# Substitutions in a nanobody against a bacterial CENP-V/GFA domain protein

The site on this bacterial CENP-V/GFA domain-containing protein posed a mixed chemical problem. It combined helices bearing charged residues, a patch of aromatic and cysteine side chains, and loops offering backbone hydrogen bonds. A nanobody had to accommodate all of these in one orientation.

Target sequence: MSETWEGGCLCGDVRYRARGAPKWVAWCHCESCRRHSGAAAAAFAAFDEPDLETTRGAITRFASSPGMQRGFCARCGSTLTCQGGQRPGEVHLHVGSLDHPERLPPPTAQFFPEERLPWFPKDCVAPRAKPADAGSPGAG

Starting nanobody: EVQLVESGGGLVQAGGSLGLSCSASGLPVSRASIGWYRQAPGKQREFVARIVRSGSTFYADTVKGRFTISRDNAKNTVYLQMNSLKPEDTAVYYCSSPDSPFNQYWGQGTLVTVSS

Predicted starting complex, target first:
């Protein structure tokens, strides 16, 4: 049995469905992600590109740098996807565009923590292990 | 194609100063976040400084007050002025520009050696 993840934009013009469990869930603190989303940090859930289908409308894409595409709804501006670059074959869903983001496993990593806003909580990823079991590096 | 090219590395005595440059092509520095990282032999690469699109600057605690990042949009270049250098600042310094967790441009690096 495979799980499915549905989501879309605020206005309803664009809908999607992703199959299977997300490959990872993480924060990104880089300025490009903040500017495109309008959020203090962006959270992404990653899927293989063939597992994502658009079920209504079409995702409009912006080439933010060579090889990168940022997807959004042309009508309401909702940010939906980020893909390309150094992870070909993956599509990364903006967690806020999911219908049920509360069902995701908590983020276990963060990208570009040096760009994290100084007032953003530093404990934004799940602890990997108890202190007595700590011998493995954490993501994050 | 995006290219980042560092220059200005060299040998300097402790307490001295050195200026690094990162020339960009294919990417306007005025619309990008450009930063410096460094990697000492046998160590992990670490963040040094960043200037973001708005002009705000961020520094690692180990370099605050000694290093200054700036940019010249007309020359499409980012600078790192390093003052009061210490032997622990010895590293290869890299210019970098991220666009997302999944795309980040790196230069080839420039070596800075601080002798005691």
């Amino acid at each position: 049995m495979s799980e499915t993840w549905e989501g879309g934009c605020l206005c309803g013009d664009v809908r999607y469905r992703a199959r299977g469990a997300p490959k990872w869930v993480a924060w990104c603190h880089c300025e490009s992600c903040r500017r495109h989303s309008g959020a203090a940090a962006a959270a992404f859930a990653a899927f293989d590109e063939p597992d994502l289908e658009t079920t209504r409308g079409a995702i409009t894409r912006f080439a933010s740098s060579p090889g990168m595409q940022r997807g959004f709804c042309a009508r309401c501006g909702s940010t939906l996807t980020c893909q390309g670059g150094q992870r070909p074959g993956e599509v990364h869903l903006h967690v806020g565009s999911l219908d049920h983001p509360e069902r995701l496993p908590p983020p276990t990593a963060q990208f570009f923590p040096e760009e994290r806003l100084p007032w953003f909580p530093k404990d934004c990823v799940a602890p990997r292990a108890k202190p007595a079991d700590a011998g493995s590096p954490g993501a994050g | 194609e995006v290219q980042l090219v560092e220059s200005g590395g060299g040998l300097v005595q402790a307490g001295g100063s050195l200026g690094l440059s990162c020339s960009a092509s294919g990417l306007p520095v005025s619309r990008a976040s450009i930063g410096w990282y460094r990697q000492a032999p046998g160590k992990q690469r670490e963040f040094v400084a960043r200037i973001v699109r708005s002009g705000s600057t961020f520094y690692a605690d180990t370099v605050k007050g000694r290093f200054t990042i700036s940019r010249d949009n007309a020359k499409n270049t980012v600078y790192l002025q390093m003052n009061s250098l210490k032997p622990e600042d010895t590293a290869v310094y890299y210019c970098s520009s991220p666009d997302s967790p999944f795309n980040q441009y790196w230069g080839q690096g420039t070596l800075v050696t601080v002798s005691s």

Every structure and binding outcome here came from prediction rather than measurement. Numbering runs sequentially along each chain and follows no antibody scheme.

In the starting model, the binder's CDR2 faced target E31, E114 and E115, while CDR3 reached the aromatic patch and the segment around target S65. Each variant was built on and compared with the template, meaning the best design up to that point.

## N103->D

N103->D in CDR3 was flagged as a probable loss of predicted affinity. The asparagine had hydrogen-bonded to target S65 and the backbone of P66 while resting against M68 and G85. Aspartate replaces an amide donor with a negative charge, which may have been unwelcome there, but the variant could not be placed reliably. The template kept N103.

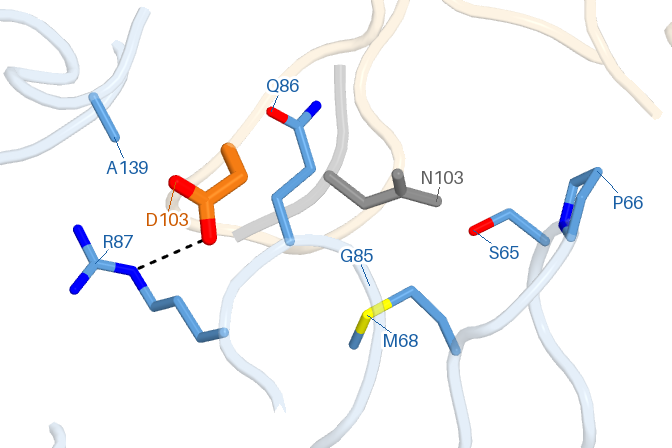
N103->D with target S65, P66, M68 and G85, showing the old side chain in gray, the new one in orange and target residues in blue. Here and below, any dashes link polar atoms that lie close in one sampled model; some don't hold up in repeat predictions, and the text doesn't count them.

## R50->N

For complex formation, R50->N in CDR2 meant a large predicted loss. The arginine had formed salt bridges with target E114 and E115. Asparagine is shorter and neutral, so it presumably could not serve this acidic pair, although no dependable model of the complex emerged. The substitution was dropped.

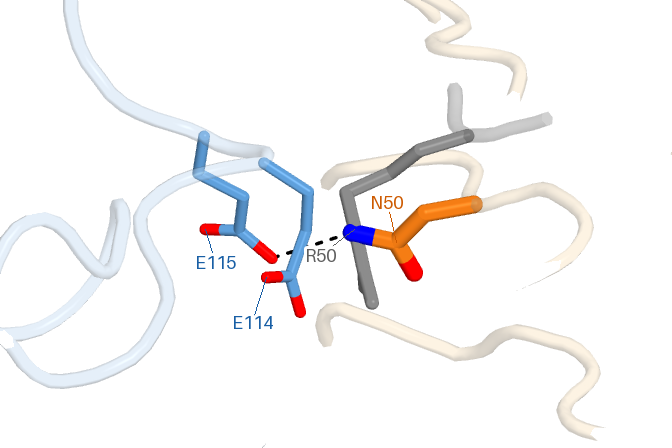
R50->N with target E114 and E115.

## R53->W

When R53->W was introduced in CDR2, the computed verdict was essentially no change. The arginine had sat near the like charge of target R35. Tryptophan removed that pairing, lay against target E31 and R35, and preserved the backbone hydrogen bond to E31. That bond needs no particular side chain, which may explain the tolerance. R53 stayed.

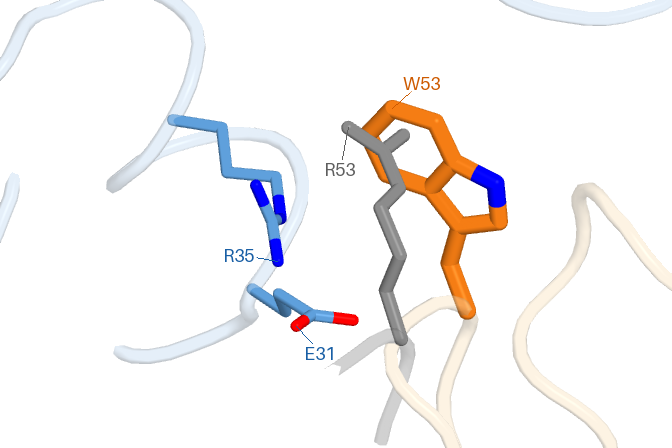
R53->W with target E31 and R35.

## R50->K

The predicted consequence of R50->K was weakened binding. Lysine still formed salt bridges with target E114 and E115, so the contacts alone did not explain the decline. Arginine's broad guanidinium group may span neighboring carboxylates better than a compact ammonium group can. The template retained R50.

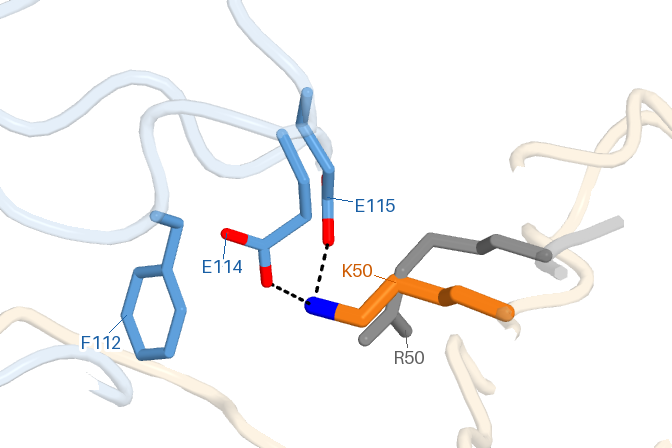
R50->K with target F112, E114 and E115.

## P101->L

P101->L in CDR3 was flagged as a large gain in predicted affinity. Proline had contacted target C28, F44 and F111, and leucine kept these while also reaching W24 and H92. It probably filled this largely nonpolar patch more completely.

Elsewhere, binder S54 gained a backbone hydrogen bond to target E31. Binder D99 lost its hydrogen bonds to target S32 and R70, and binder N103 lost its bond to target S65, but the gains apparently outweighed those costs. This variant became the template.

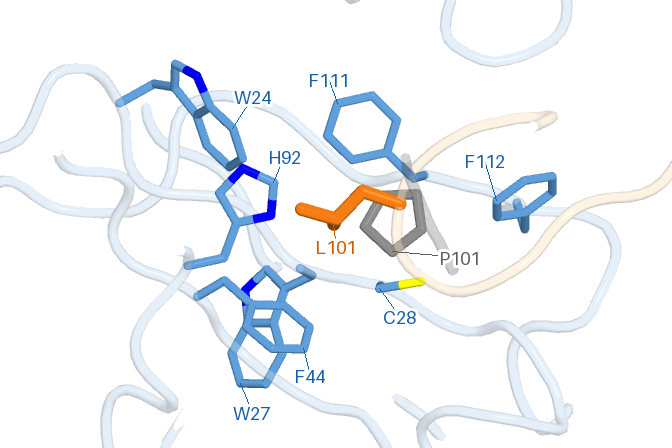
P101->L with target W24, C28, F44, H92 and F111.

## D99->Y + N103->Y

Modelled complex formation suffered greatly with D99->Y + N103->Y. Binder D99 had hydrogen-bonded to target S64 and S65 and formed a salt bridge with R70, while binder N103 now leaned on target F112. The variant gave no trustworthy binding geometry. Losing the aspartate's polar network and crowding CDR3 with rings were both plausible causes, but the substitutions were not separated. Neither was kept.

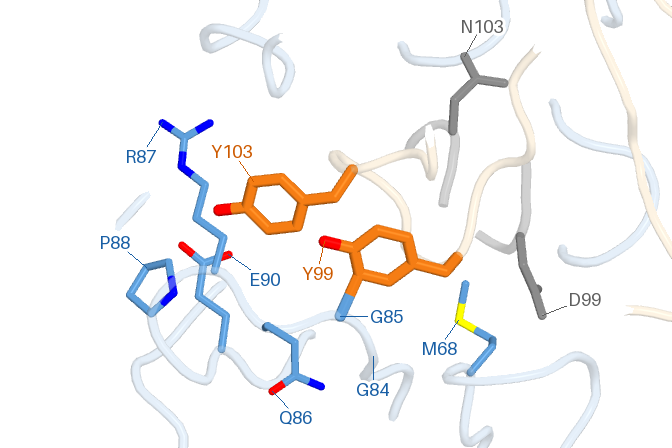
D99->Y + N103->Y with target M68, G84, G85, Q86 and R87.

## F58->R + L101->V

With F58->R + L101->V introduced, the verdict for predicted binding was impairment. In CDR2, F58 had rested on target E115, whereas arginine landed near the positive charge of target R34. In CDR3, the shorter valine touched target R87 and F111 but gave up W24, C28, F44 and H92.

The nanobody also moved, bringing its Y37 against target E114 and E115 and breaking the salt bridge from its R50 to E114. Repulsion, poorer filling or both could have been responsible. The template was unchanged.

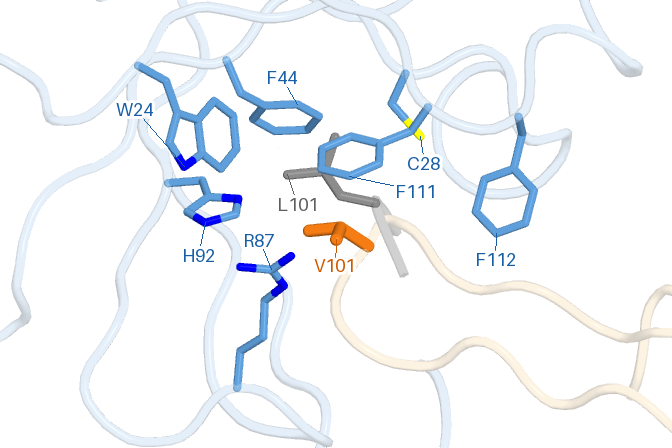
L101->V with target W24, C28, F44, R87, H92 and F111.

## Q104->S

The consequence of Q104->S in CDR3 was much weaker computed binding. Glutamine had lain against target M68 and made backbone-mediated hydrogen bonds with Q86. Serine held no consistent contact, and the binder settled differently. It was probably too short to span the same gap, so Q104 remained.

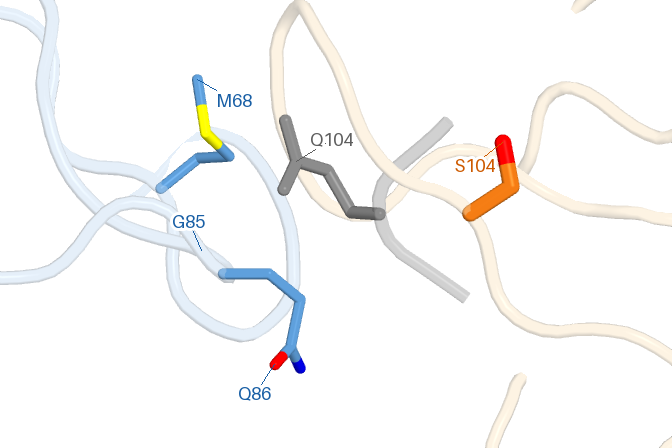
Q104->S with target M68, G85 and Q86.

## A32->Y

A32->Y in CDR1 was flagged as a predicted affinity loss. Alanine had made no persistent contact, and tyrosine reached target S65 and P66. However, the binder shifted: its Q104 gained a hydrogen bond to the target P66 backbone, its S54 lost the backbone bond to target E31, and its F102 left target F111. The added bulk seemed to disturb more than it contributed, and A32 was retained.

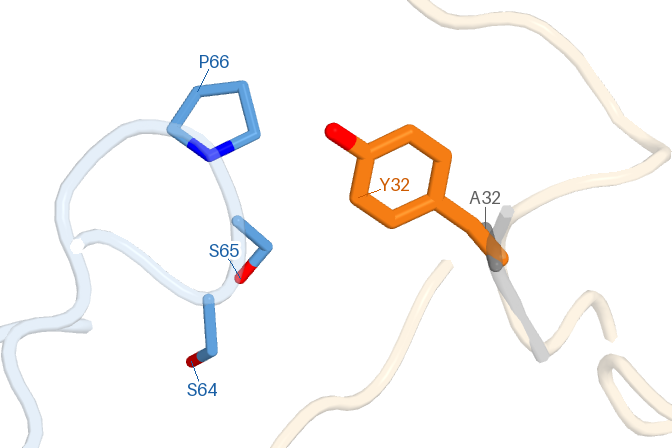
A32->Y with target S64, S65 and P66.

## R50->Y

R50->Y brought a large loss in predicted complex formation. In this template, arginine lay against target F112 as well as pairing with E114 and E115. A tyrosine ring might suit F112 but offers the glutamates no countercharge, a likely problem that could not be inspected because the modelled placement was uncertain. R50 again stayed.

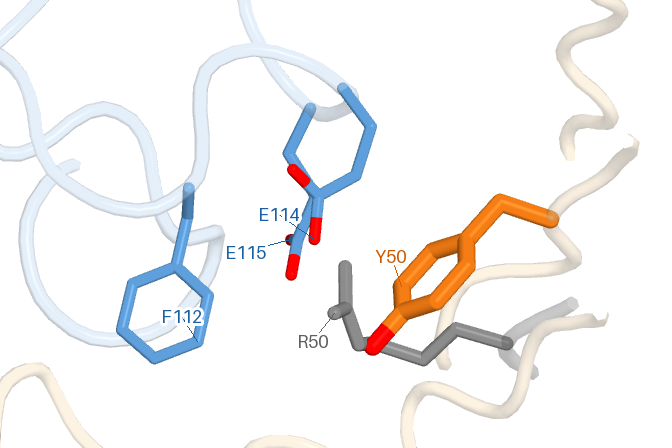
R50->Y with target F112, E114 and E115.

## S33->A + S100->G

When S33->A + S100->G was introduced, the computed verdict was improvement. In CDR1, S33 had only grazed target E31, and alanine made no lasting contact. In CDR3, both serine and glycine at position 100 merely brushed target residues including C28, C30, C33 and C82.

These contacts did not account for the gain. Glycine may have eased a tight turn or removed a poorly satisfied hydroxyl, but neither substitution could be credited alone. Both entered the template.

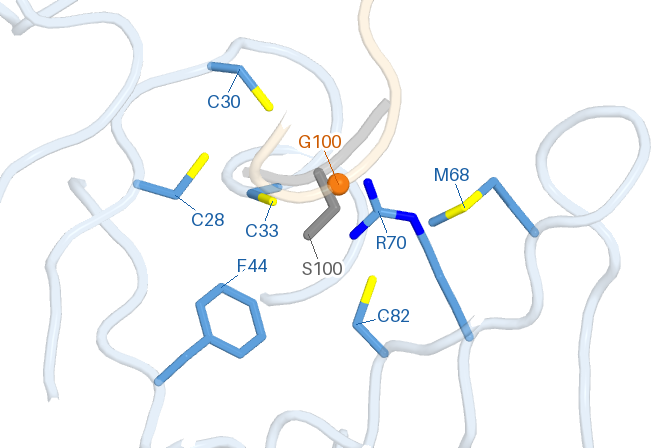
S100->G with target C28, C30, C33, M68, R70 and C82.

## G26->R + Y105->E

The predicted consequence of G26->R + Y105->E was greatly weakened binding. Position 26 in CDR1 only skimmed target P66 with either residue. In CDR3, Y105 had rested on target S65 and hydrogen-bonded to it and to the P66 backbone, whereas glutamate made only a glancing contact with target Q86.

Binder N103 also left target F112, and binder Q104 lost its bond to the target Q86 backbone. The contacts pointed toward the missing tyrosine without isolating it. Both substitutions were discarded.

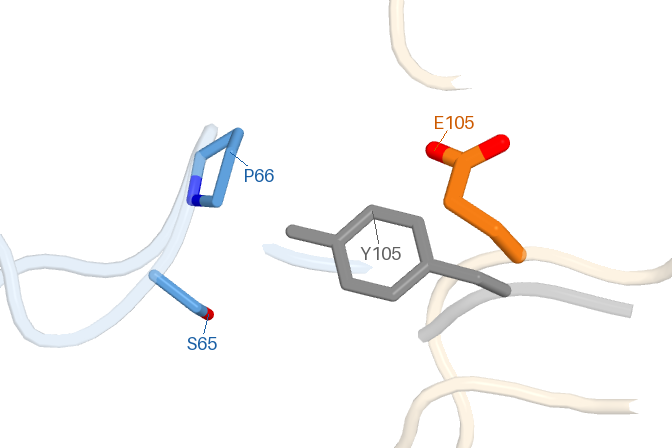
Y105->E with target S65 and P66.

## R53->K + L101->Y

R53->K + L101->Y was flagged as a large loss of computed affinity. Lysine traded the backbone bond with target E31 for a hydrogen bond to the S64 backbone. Tyrosine retained all of leucine's partners and added target C82.

Yet the nanobody repositioned, its D99 losing the bond to the target S65 backbone and its F102 leaving target W24. Tyrosine may have been too large or polar for the patch, although lysine could have contributed. Neither was carried forward.

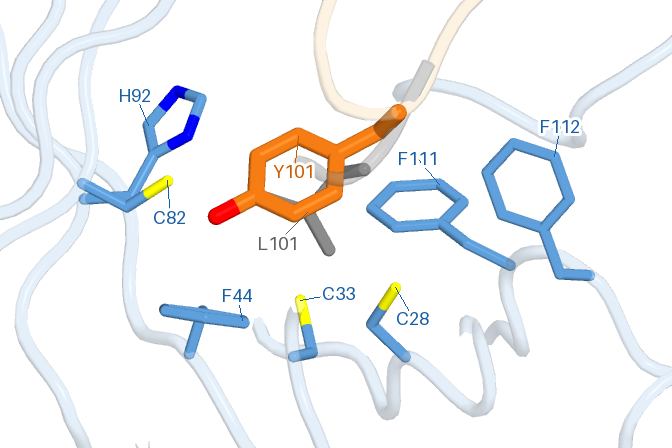
L101->Y with target C28, F44, C82, H92 and F111.

## F102->L

For modelled complex formation, F102->L in CDR3 meant a loss. Phenylalanine had nestled against target W24, R87, H92 and F111, while leucine reached only Q86 and R87. Binder N103 and Y105 also lost contact with target F112 and S65, respectively. A flat ring probably suited these aromatic neighbors better than a branched chain, and F102 was kept.

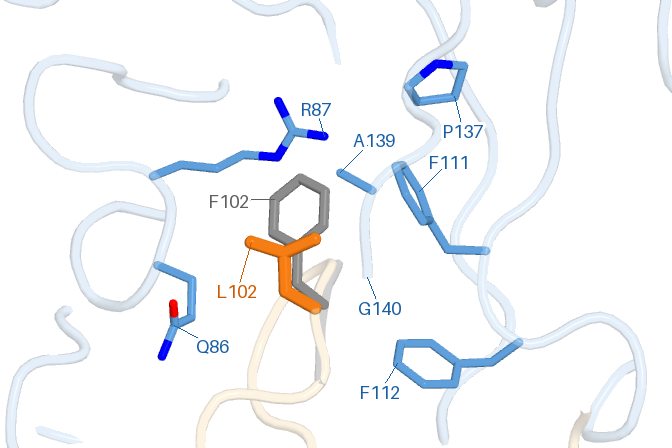
F102->L with target Q86, R87, F111 and F112.

## S54->N

Once S54->N was introduced in CDR2, the predicted verdict was severe impairment. Serine had hydrogen-bonded to target E31 through both backbone and side chain, whereas asparagine just grazed target R35. Neighboring binder R53 exchanged its backbone bond to E31 for a salt bridge, which apparently did not compensate. The small hydroxyl likely allowed a close fit that the longer amide could not reproduce. S54 stayed.

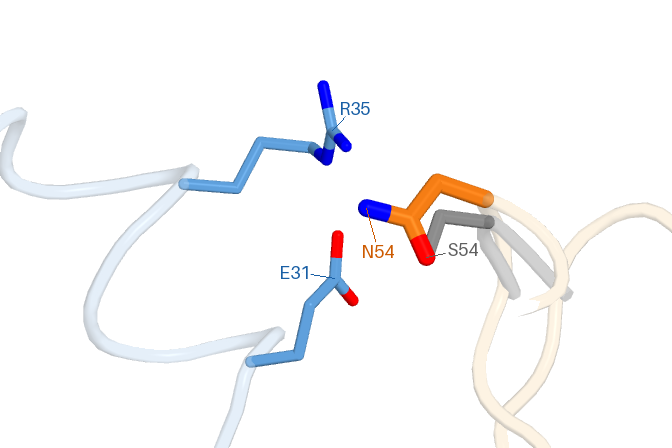
S54->N with target E31 and R35.

## P98->H

The consequence of P98->H in CDR3 was strengthened predicted binding. Histidine preserved proline's contact with target F112, added C30 and hydrogen-bonded to E115. A ring that can also donate a hydrogen bond seemed well suited to this boundary between aromatic and acidic surfaces.

Binder L27, V52 and F58 gained contacts with target P66, E115 and E114, respectively. In exchange, binder D99 lost its salt bridge to target R70, binder L101 left target W24, and binder Q104 lost its bond to the target Q86 backbone. The variant became the template.

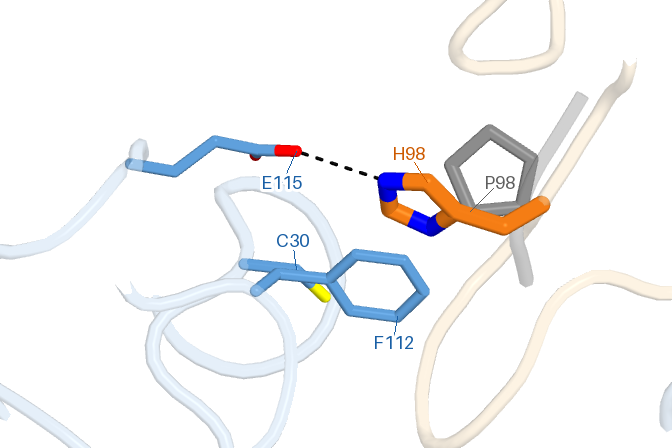
P98->H with target C30, F112 and E115.

## The resulting design

The best design carried S33->A + P98->H + S100->G + P101->L. It was predicted to bind far better than the starting nanobody, and its interface was modelled with confidence.

Final sequence: EVQLVESGGGLVQAGGSLGLSCSASGLPVSRAAIGWYRQAPGKQREFVARIVRSGSTFYADTVKGRFTISRDNAKNTVYLQMNSLKPEDTAVYYCSSHDGLFNQYWGQGTLVTVSS

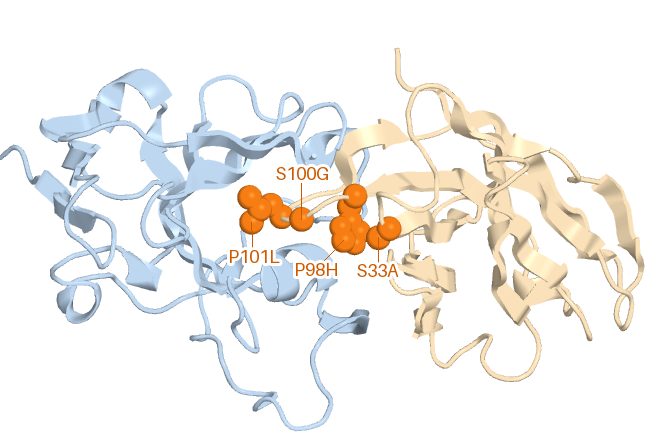
The whole final complex, with the target in pale blue, the binder in pale orange and side chains that differ from the start as orange spheres.

## What this target wanted from a binder

In CDR3, the predictions favored a medium-sized hydrophobic residue at position 101 against target C28, F44, H92 and F111. Leucine far outperformed proline, while valine and tyrosine appeared only in unsuccessful pairs. Around it, the models favored histidine at 98, an aromatic ring at 102 and glutamine's reach at 104, with glycine at 100 and CDR1 alanine at 33 supported only as a pair. Binder D99 and Y105 supplied hydrogen bonds along target S64 to P66, though neither was tested alone.

In CDR2, the predictions favored arginine at 50 for target E114 and E115, where even lysine fell short, and a small hydroxyl at 54 for target E31. Position 53 tolerated tryptophan without benefit.

The models argued against removing the charge at binder position 50, enlarging 32 or 54, shortening 104, and probably placing an acid at 103. New contacts alone were a poor guide, since several variants acquired them while displacing the nanobody and ended with weaker predicted binding.